The target is the type III secretion system chaperone SsaE from Salmonella enterica I: MLLHSREEAKGIILQLRAARKQLEENNGKLQDPQQYQQNTLLLEAIEQAENIINIIYYRYHNSALVVSEQE

The starting antibody Fv has heavy (H:) and light (L:) chains, each numbered sequentially: VH: EVQLLESGGGLVQPGGSLRLSCAASGFTFSNALMSWVRQAPGKGLEWVSAIYGLDGAIYYADSVKGRFTISRDNSKNTLYLQMNSLRAEDTAVYYCAKSINQLLIFAFWGQGTLVTVSS VL: DIQMTQSPSSLSASVGDRVTITCRASQSIDEALNWYQQKPGKAPKLLIYAASTLQSGVPSRFSGSGSGTDFTLTISSLQPEDFATYYCQQNYTPPPTFGQGTKVEIK

Co-folded model of the target and the binder:
């Protein structure tokens, strides 16, 4: 299972964080209100995905998945 | 701005009961991971209980299982702790805490409410 | 349960000093280590989470490091408002547990 492995779960979190950074950089450059709204919805979805992974991992492993900023 | 305000503390005899409340504002309460954390006079911090907003899962410290009940009322943005069969060792300041990232990281705290259990 | 042991139990330092507080876990907790400051009569305040991530609004003189079992909170230049008790706390395995605290006194 993908979430059975600590390293695979960390990999997913790192991918989500990379996507969030890219969207945040794009938002700093946006002039179109519709594009800004779409990116805001994507940022919310990424945050929800990370939270769900944290909960599910905790339930299966009885331990927190902690991914530091620098990993 | 996250704000948490506890109430309901007081003096109670051993074996008694008390209900604590925590009024919350400034965040989406229904999604939040909320906890009670206590501190006995002159002592350190002890986590008591947590409730997840997303799926409603509830956890207790072993020292309070079967005696304390955590609950929430999302229509009132209020967290509760029902404390029954109180013991002297339950004497503490009780803090309401909000976590971040759905992890037990206590990022925001109320001012606390004092519970004294004494004969 | 995972025991958290802080060192020292108390210390005295002058304004401007570099202060280091250590926290040791009884088993590996990865980077699931948080630091709190508590002033007398006040609630704790989160300073650092995930071992090294600074909470919003916390001055940059505070920093954290470590992984596994050994962790450090550093105050690079102690200020008068840093008089407080500092707690570490693990959130790796339930129940979350706190260290016994380190009292920092300003000379």
């Amino acid at each position: 299972m993908l979430l059975h492995s600590r390293e695979e779960a960390k990999g997913i979190i790192l991918q989500l964080r990379a996507a969030r950074k890219q969207l945040e950089e794009n938002n700093g450059k946006l002039q179109d209100p519709q594009q800004y709204q779409q990116n805001t919805l994507l940022l919310e979805a990424i945050e929800q995905a990370e939270n769900i992974i944290n909960i599910i991992y905790y339930r299966y492993h009885n331990s927190a998945l902690v991914v530091s900023e620098q990993e | 701005e996250v704000q948490l305000l506890e109430s309901g503390g007081g003096l109670v005899q051993p074996g008694g009961s008390l209900r604590l409340s925590c009024a919350a504002s400034g965040f989406t309460f229904s999604n939040a991971l909320m906890s009670w954390v206590r501190q006995a006079p002159g002592k350190g911090l002890e986590w008591v209980s947590a409730i997840y907003g997303l799926d409603g899962a509830i956890y207790y410290a072993d020292s309070v299982k079967g005696r304390f009940t955590i609950s929430r009322d999302n229509s009132k943005n209020t967290l509760y702790l029902q404390m029954n069969s109180l013991r002297a060792e339950d004497t503490a300041v009780y803090y309401c805490a909000k976590s971040i990232n759905q992890l037990l990281i206590f990022a925001f705290w109320g001012q606390g409410t004092l519970v004294t259990v004494s004969s | 349960d995972i025991q958290m042991t802080q060192s020292p139990s108390s210390l005295s330092a002058s304004v401007g000093d570099r202060v280091t507080i250590t926290c040791r876990a009884s088993q590996s907790i990865d980077e699931a280590l948080n630091w709190y400051q508590q002033k007398p009569g006040k609630a704790p305040k989160l300073l650092i989470y995930a071992a090294s991530t600074l909470q919003s609004g916390v001055p940059s003189r505070f920093s954290g490091s470590g992984s596994g079992t050994d962790f450090t909170l550093t105050i690079s230049s102690l200020q008068p408002e840093d008089f407080a008790t500092y707690y570490c706390q693990q959130n790796y395995t339930p129940p979350p547990t706190f260290g016994q605290g380190t009292k920092v006194e300003i000379k």

Every structure and binding outcome here is predicted by computation, and none is measured.

L:N91 in CDR-L3 only grazes target A64. Does N to R at position L:91 weaken binding? Yes, predicted binding falls sharply, and the starting design remains the parent sequence. The variant cannot be placed reliably on the target, perhaps because a long, charged arginine does not fit here.

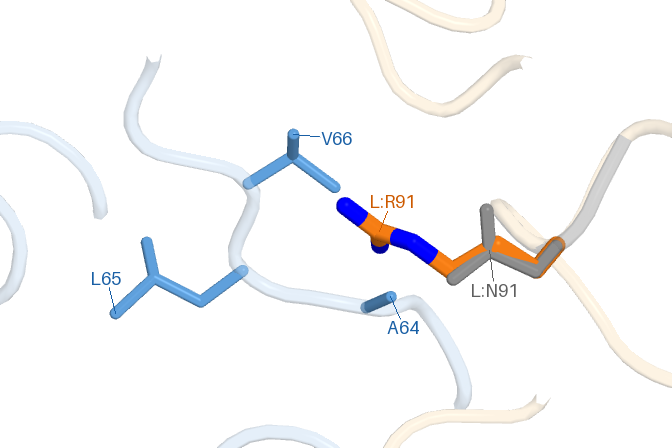
N to R at position L:91 is overlaid on the parent's pose near target A64, L65 and V66, with the old side chain gray, the new one orange and target residues blue. The close-ups each come from a single predicted structure, whose polar contacts are dashed; the text goes by what most predictions agree on, which may be fewer bonds.

H:L54 in CDR-H2 rests against target I55, and H:Q102 in CDR-H3 against target N51 and I55. If we swap in L to G at position H:54 and Q to T at position H:102, does the binder hold on differently? Yes, it is predicted to lose much of its hold. No dependable binding mode emerges. Both side chains shrink, which may uncover I55, but either substitution could be responsible.

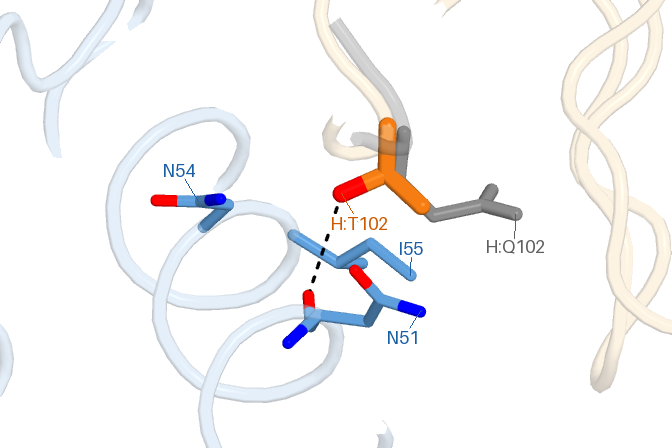
Q to T at position H:102 is shown with target N51, N54 and I55.

H:Y59 in CDR-H2 lies against target Y58 and hydrogen-bonds to target R59. Is Y to S at position H:59 affinity-enhancing, affinity-reducing or affinity-neutral? Affinity-neutral in the prediction, so the parent sequence stays. Serine makes no lasting contact, suggesting that the tyrosine's interactions are dispensable.

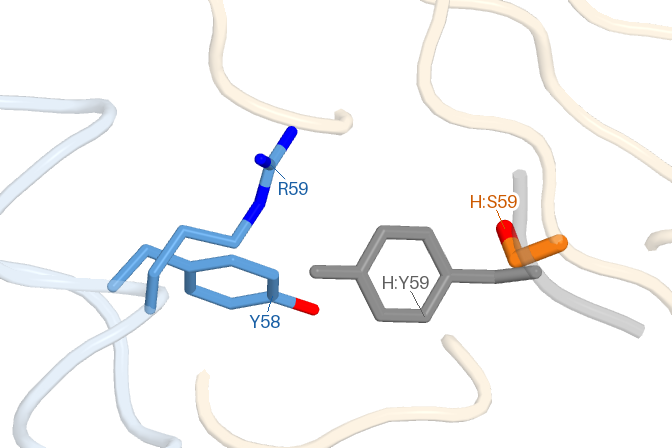
Y to S at position H:59 is shown with target Y58 and R59.

H:L103 in CDR-H3 touches target N54, while L:Y92 in CDR-L3 touches target S63 and shares a backbone hydrogen bond with target A64. Do L to Y at position H:103 and Y to R at position L:92 weaken binding? Yes, modelled binding is far weaker. The complex is too uncertain to show why, though added bulk or added charge could be the cause.

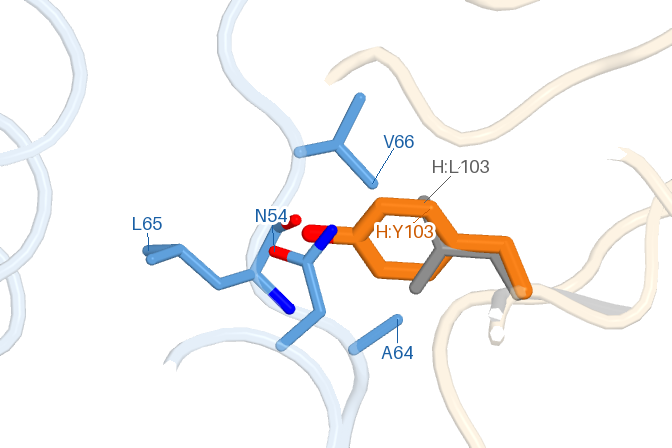
L to Y at position H:103 is overlaid on the parent's pose near target N54, A64, L65 and V66.

H:N101 in CDR-H3 makes a backbone hydrogen bond with target N54, and H:Q102 meets target N51 and I55. With N to M at position H:101 and Q to R at position H:102, does the binder's hold change? Yes, its predicted hold is much poorer, and no convincing complex forms. Arginine may crowd the target helix at H:102, although methionine could also contribute.

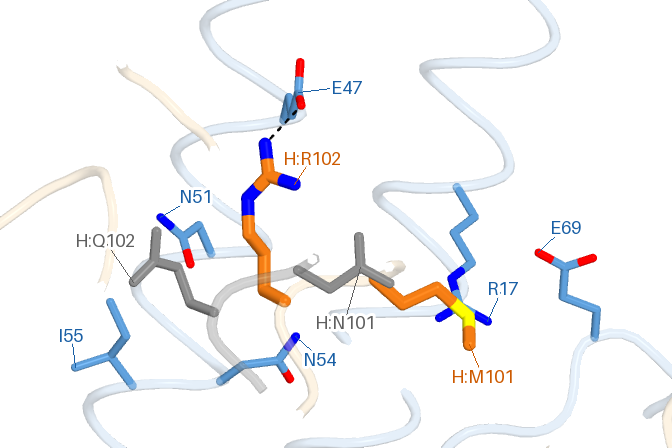
N to M at position H:101 and Q to R at position H:102 appear with target residues including N51, N54 and I55.

Return to H:Y59, which contacts target Y58 and R59. How would you categorise Y to D at position H:59: enhancing, reducing or neutral? Neutral for computed affinity, and it is not kept. Aspartate finds no stable partner despite the nearby positive R59, again suggesting that this position contributes little.

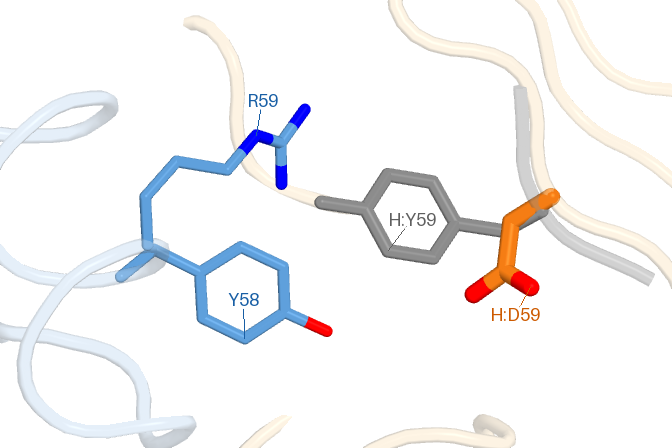
Y to D at position H:59 appears beside target Y58 and R59.

In CDR-H2, H:Y52 leans on target I55 and H:D55 forms a salt bridge with target R59. Do Y to K at position H:52 and D to P at position H:55 weaken binding? Yes, the predicted loss is large, and the binder's placement becomes uncertain. Losing the ring, losing the charge pair or constraining the loop with proline could each explain it.

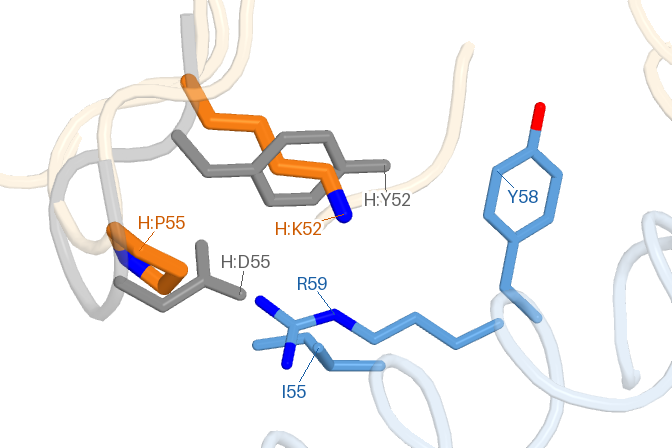
Y to K at position H:52 and D to P at position H:55 appear with target I55, Y58 and R59.

H:N101 and H:Q102 together contact target N51, N54 and I55. If we swap in N to R at position H:101 and Q to N at position H:102, does the binder hold on differently? Not really; predicted binding is similar, and the parent sequence stands. Arginine keeps the backbone bond and pairs with target E50, but sits near the positive target R17. Asparagine preserves the packing and hydrogen-bonds to N51's backbone, while L:E31 loses its bond to target S68. The gains and costs may cancel.

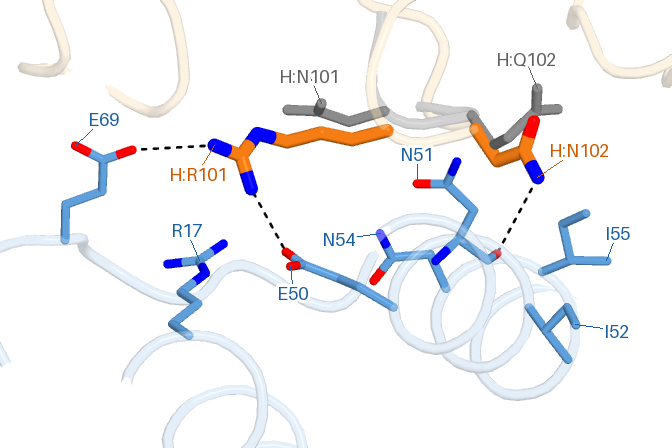
N to R at position H:101 and Q to N at position H:102 appear with target residues including R17, E50, N51 and N54.

L:A32 in CDR-L1 sits against target V66. Is A to L at position L:32 affinity-enhancing, affinity-reducing or affinity-neutral? Strongly affinity-reducing, by prediction. No trustworthy arrangement is found, plausibly because the space beside V66 fits only a small side chain.

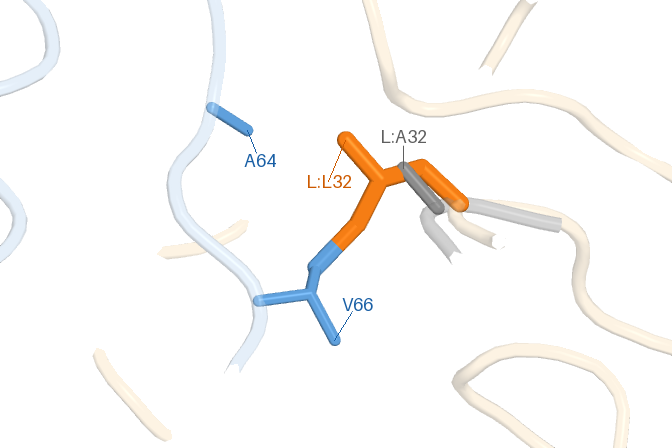
A to L at position L:32 is shown with target A64 and V66.

H:L54 rests on target I55. Does L to Y at position H:54 weaken binding? No, it strengthens predicted binding, and this variant becomes the parent sequence. Tyrosine keeps the I55 contact and hydrogen-bonds to target Q48, although H:Y59 loses its bond to target R59. The ring probably preserves nonpolar cover while its hydroxyl reaches a partner that leucine cannot use.

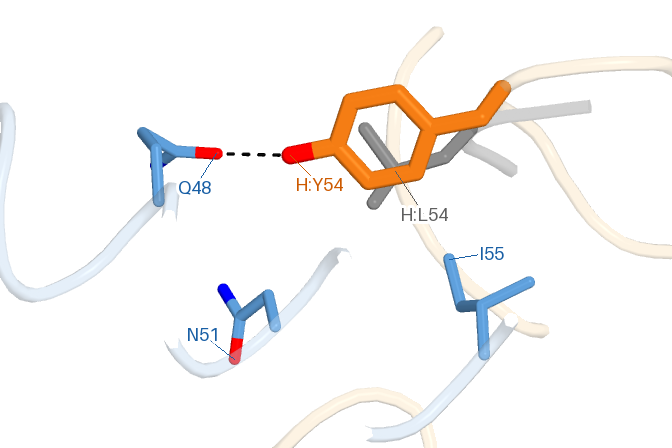
L to Y at position H:54 is shown with target Q48, N51 and I55.

H:D55 pairs with target R59, and L:Y92 contacts target S63 and A64. With D to E at position H:55 and Y to F at position L:92, does the hold change? Yes, the modelled hold loosens, and neither is kept. Phenylalanine retains the tyrosine's contacts, whereas glutamate loses the salt bridge and merely brushes target I55. That points toward the longer acid, though it is not tested alone.

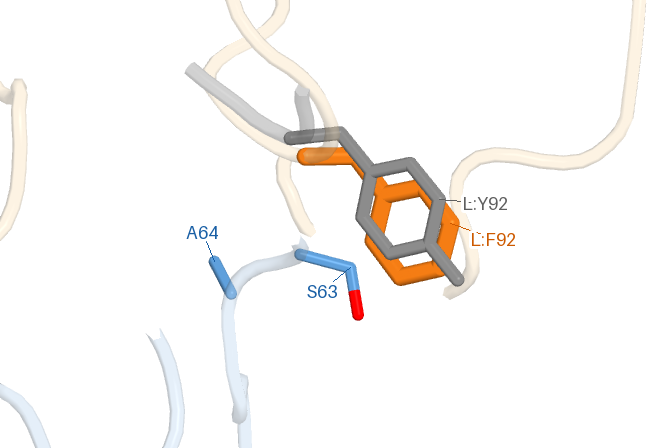
Y to F at position L:92 appears beside target S63 and A64.

In the current parent sequence, L:E31 in CDR-L1 only skims target V66 and S68. How would you categorise E to I at position L:31? Affinity-enhancing in the prediction, so it joins the parent sequence. Isoleucine settles against target V66, V67 and S68, and H:Y59 regains contact with target Y58 and R59. A branched hydrocarbon likely suits the valines, and it removes a charge that lies near target E71 in the starting design.

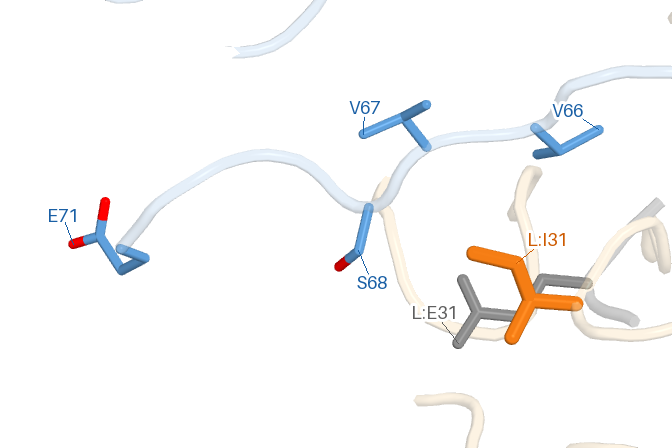
E to I at position L:31 is shown with target V66, V67, S68 and E71.

L:T93 in CDR-L3 touches target S63. Does T to I at position L:93 weaken binding? No, predicted binding looks unaffected, and threonine stays. Isoleucine makes the same contact, so extra hydrophobicity seems to offer little beside this serine.

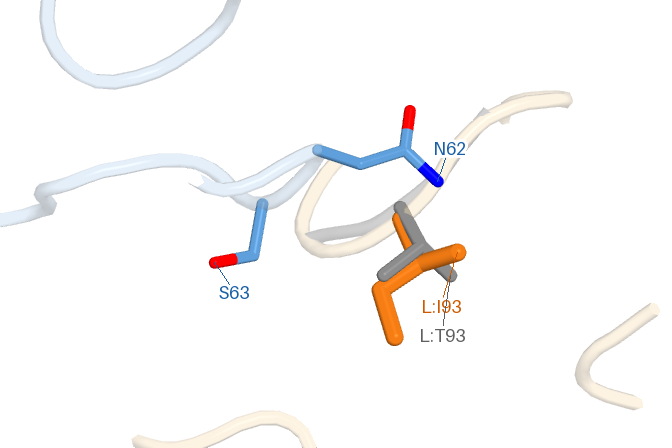
T to I at position L:93 appears beside target N62 and S63.

L:P94 in CDR-L3 lies against target Y58 and N62. If we swap in P to V at position L:94, does the binder hold on differently? Not really; the computed hold is much as before, and proline stays. Valine still touches Y58 and adds a backbone hydrogen bond to it but leaves N62, possibly an even trade.

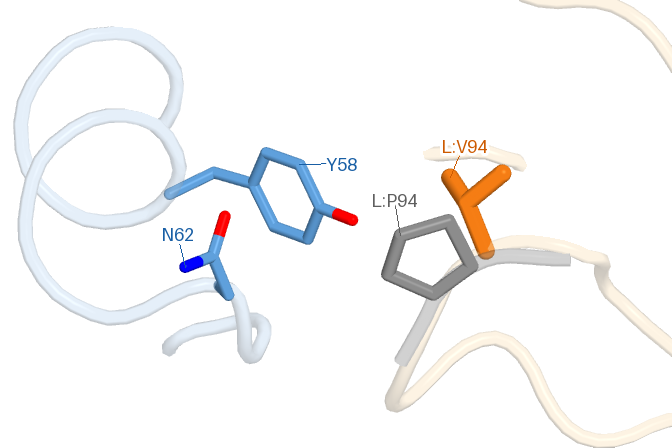
P to V at position L:94 is shown with target Y58 and N62.

L:D30 in CDR-L1 forms a salt bridge with target R6. Is D to L at position L:30 enhancing, reducing or neutral? It greatly reduces predicted affinity and is dropped. Leucine still touches R6 but cannot balance its charge, which suggests that the charge pair is what matters.

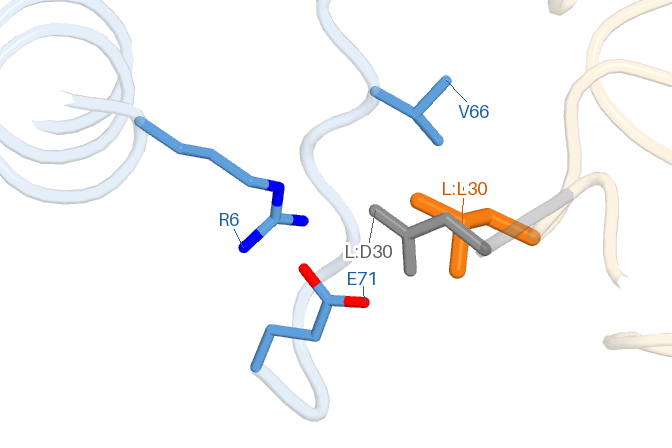
D to L at position L:30 is shown with target R6, V66 and E71.

H:L104 in CDR-H3 hardly reaches target Y58, and L:T53 in CDR-L2 rests on target E69. Do L to F at position H:104 and T to D at position L:53 weaken binding? No, they strengthen modelled binding, and both are kept. Phenylalanine presses against Y58, while aspartate lies against target S68 and E69, hydrogen-bonding to S68 and the E69 backbone. H:Y59 again loses its bond to target R59. The gain could come from aromatic packing, the new polar bonds or both.

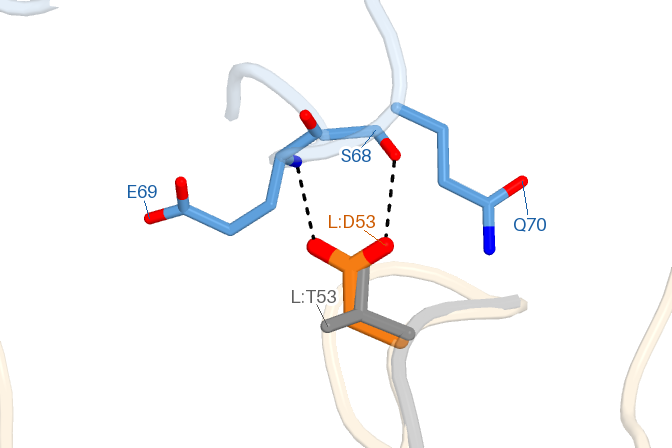
T to D at position L:53 is shown with target S68, E69 and Q70.

The best design overall carries H:Y54, H:F104, L:I31 and L:D53, and is predicted to bind far better than the start: VH: EVQLLESGGGLVQPGGSLRLSCAASGFTFSNALMSWVRQAPGKGLEWVSAIYGYDGAIYYADSVKGRFTISRDNSKNTLYLQMNSLRAEDTAVYYCAKSINQLFIFAFWGQGTLVTVSS VL: DIQMTQSPSSLSASVGDRVTITCRASQSIDIALNWYQQKPGKAPKLLIYAASDLQSGVPSRFSGSGSGTDFTLTISSLQPEDFATYYCQQNYTPPPTFGQGTKVEIK

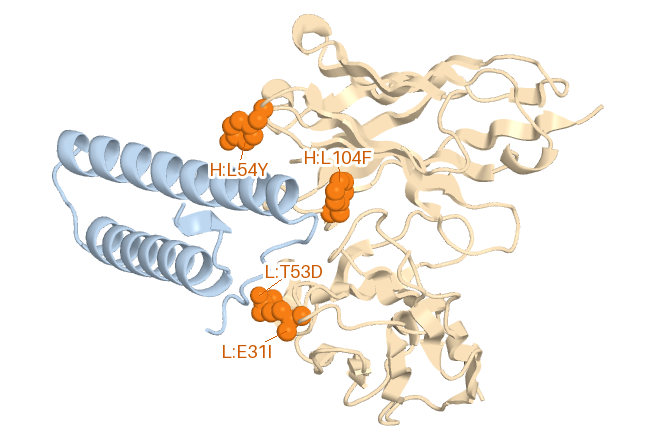
The final complex has the target pale blue, the binder pale orange and side chains that differ from the start as orange spheres.

Along the target's helical surface, the predictions favor tyrosine at H:54, covering I55 and reaching Q48, and aspartate at L:30 facing R6. Paired substitutions suggest, less firmly, aspartate at H:55 for target R59, aromatic rings at H:52 and H:104 for target I55 and Y58, an amide at H:102 and leucine at H:103.

Along the target's loop from S63 to E69, they favor a branched hydrophobic residue at L:31 and a small one at L:32, probably with an aromatic at L:92 and a hydrogen-bond acceptor at L:53. H:59, L:93 and L:94 tolerate the substitutions tried without benefit. To preserve predicted binding, avoid arginine at L:91, bulk at L:32, loss of either salt bridge, and trimming H:54 and H:102 together.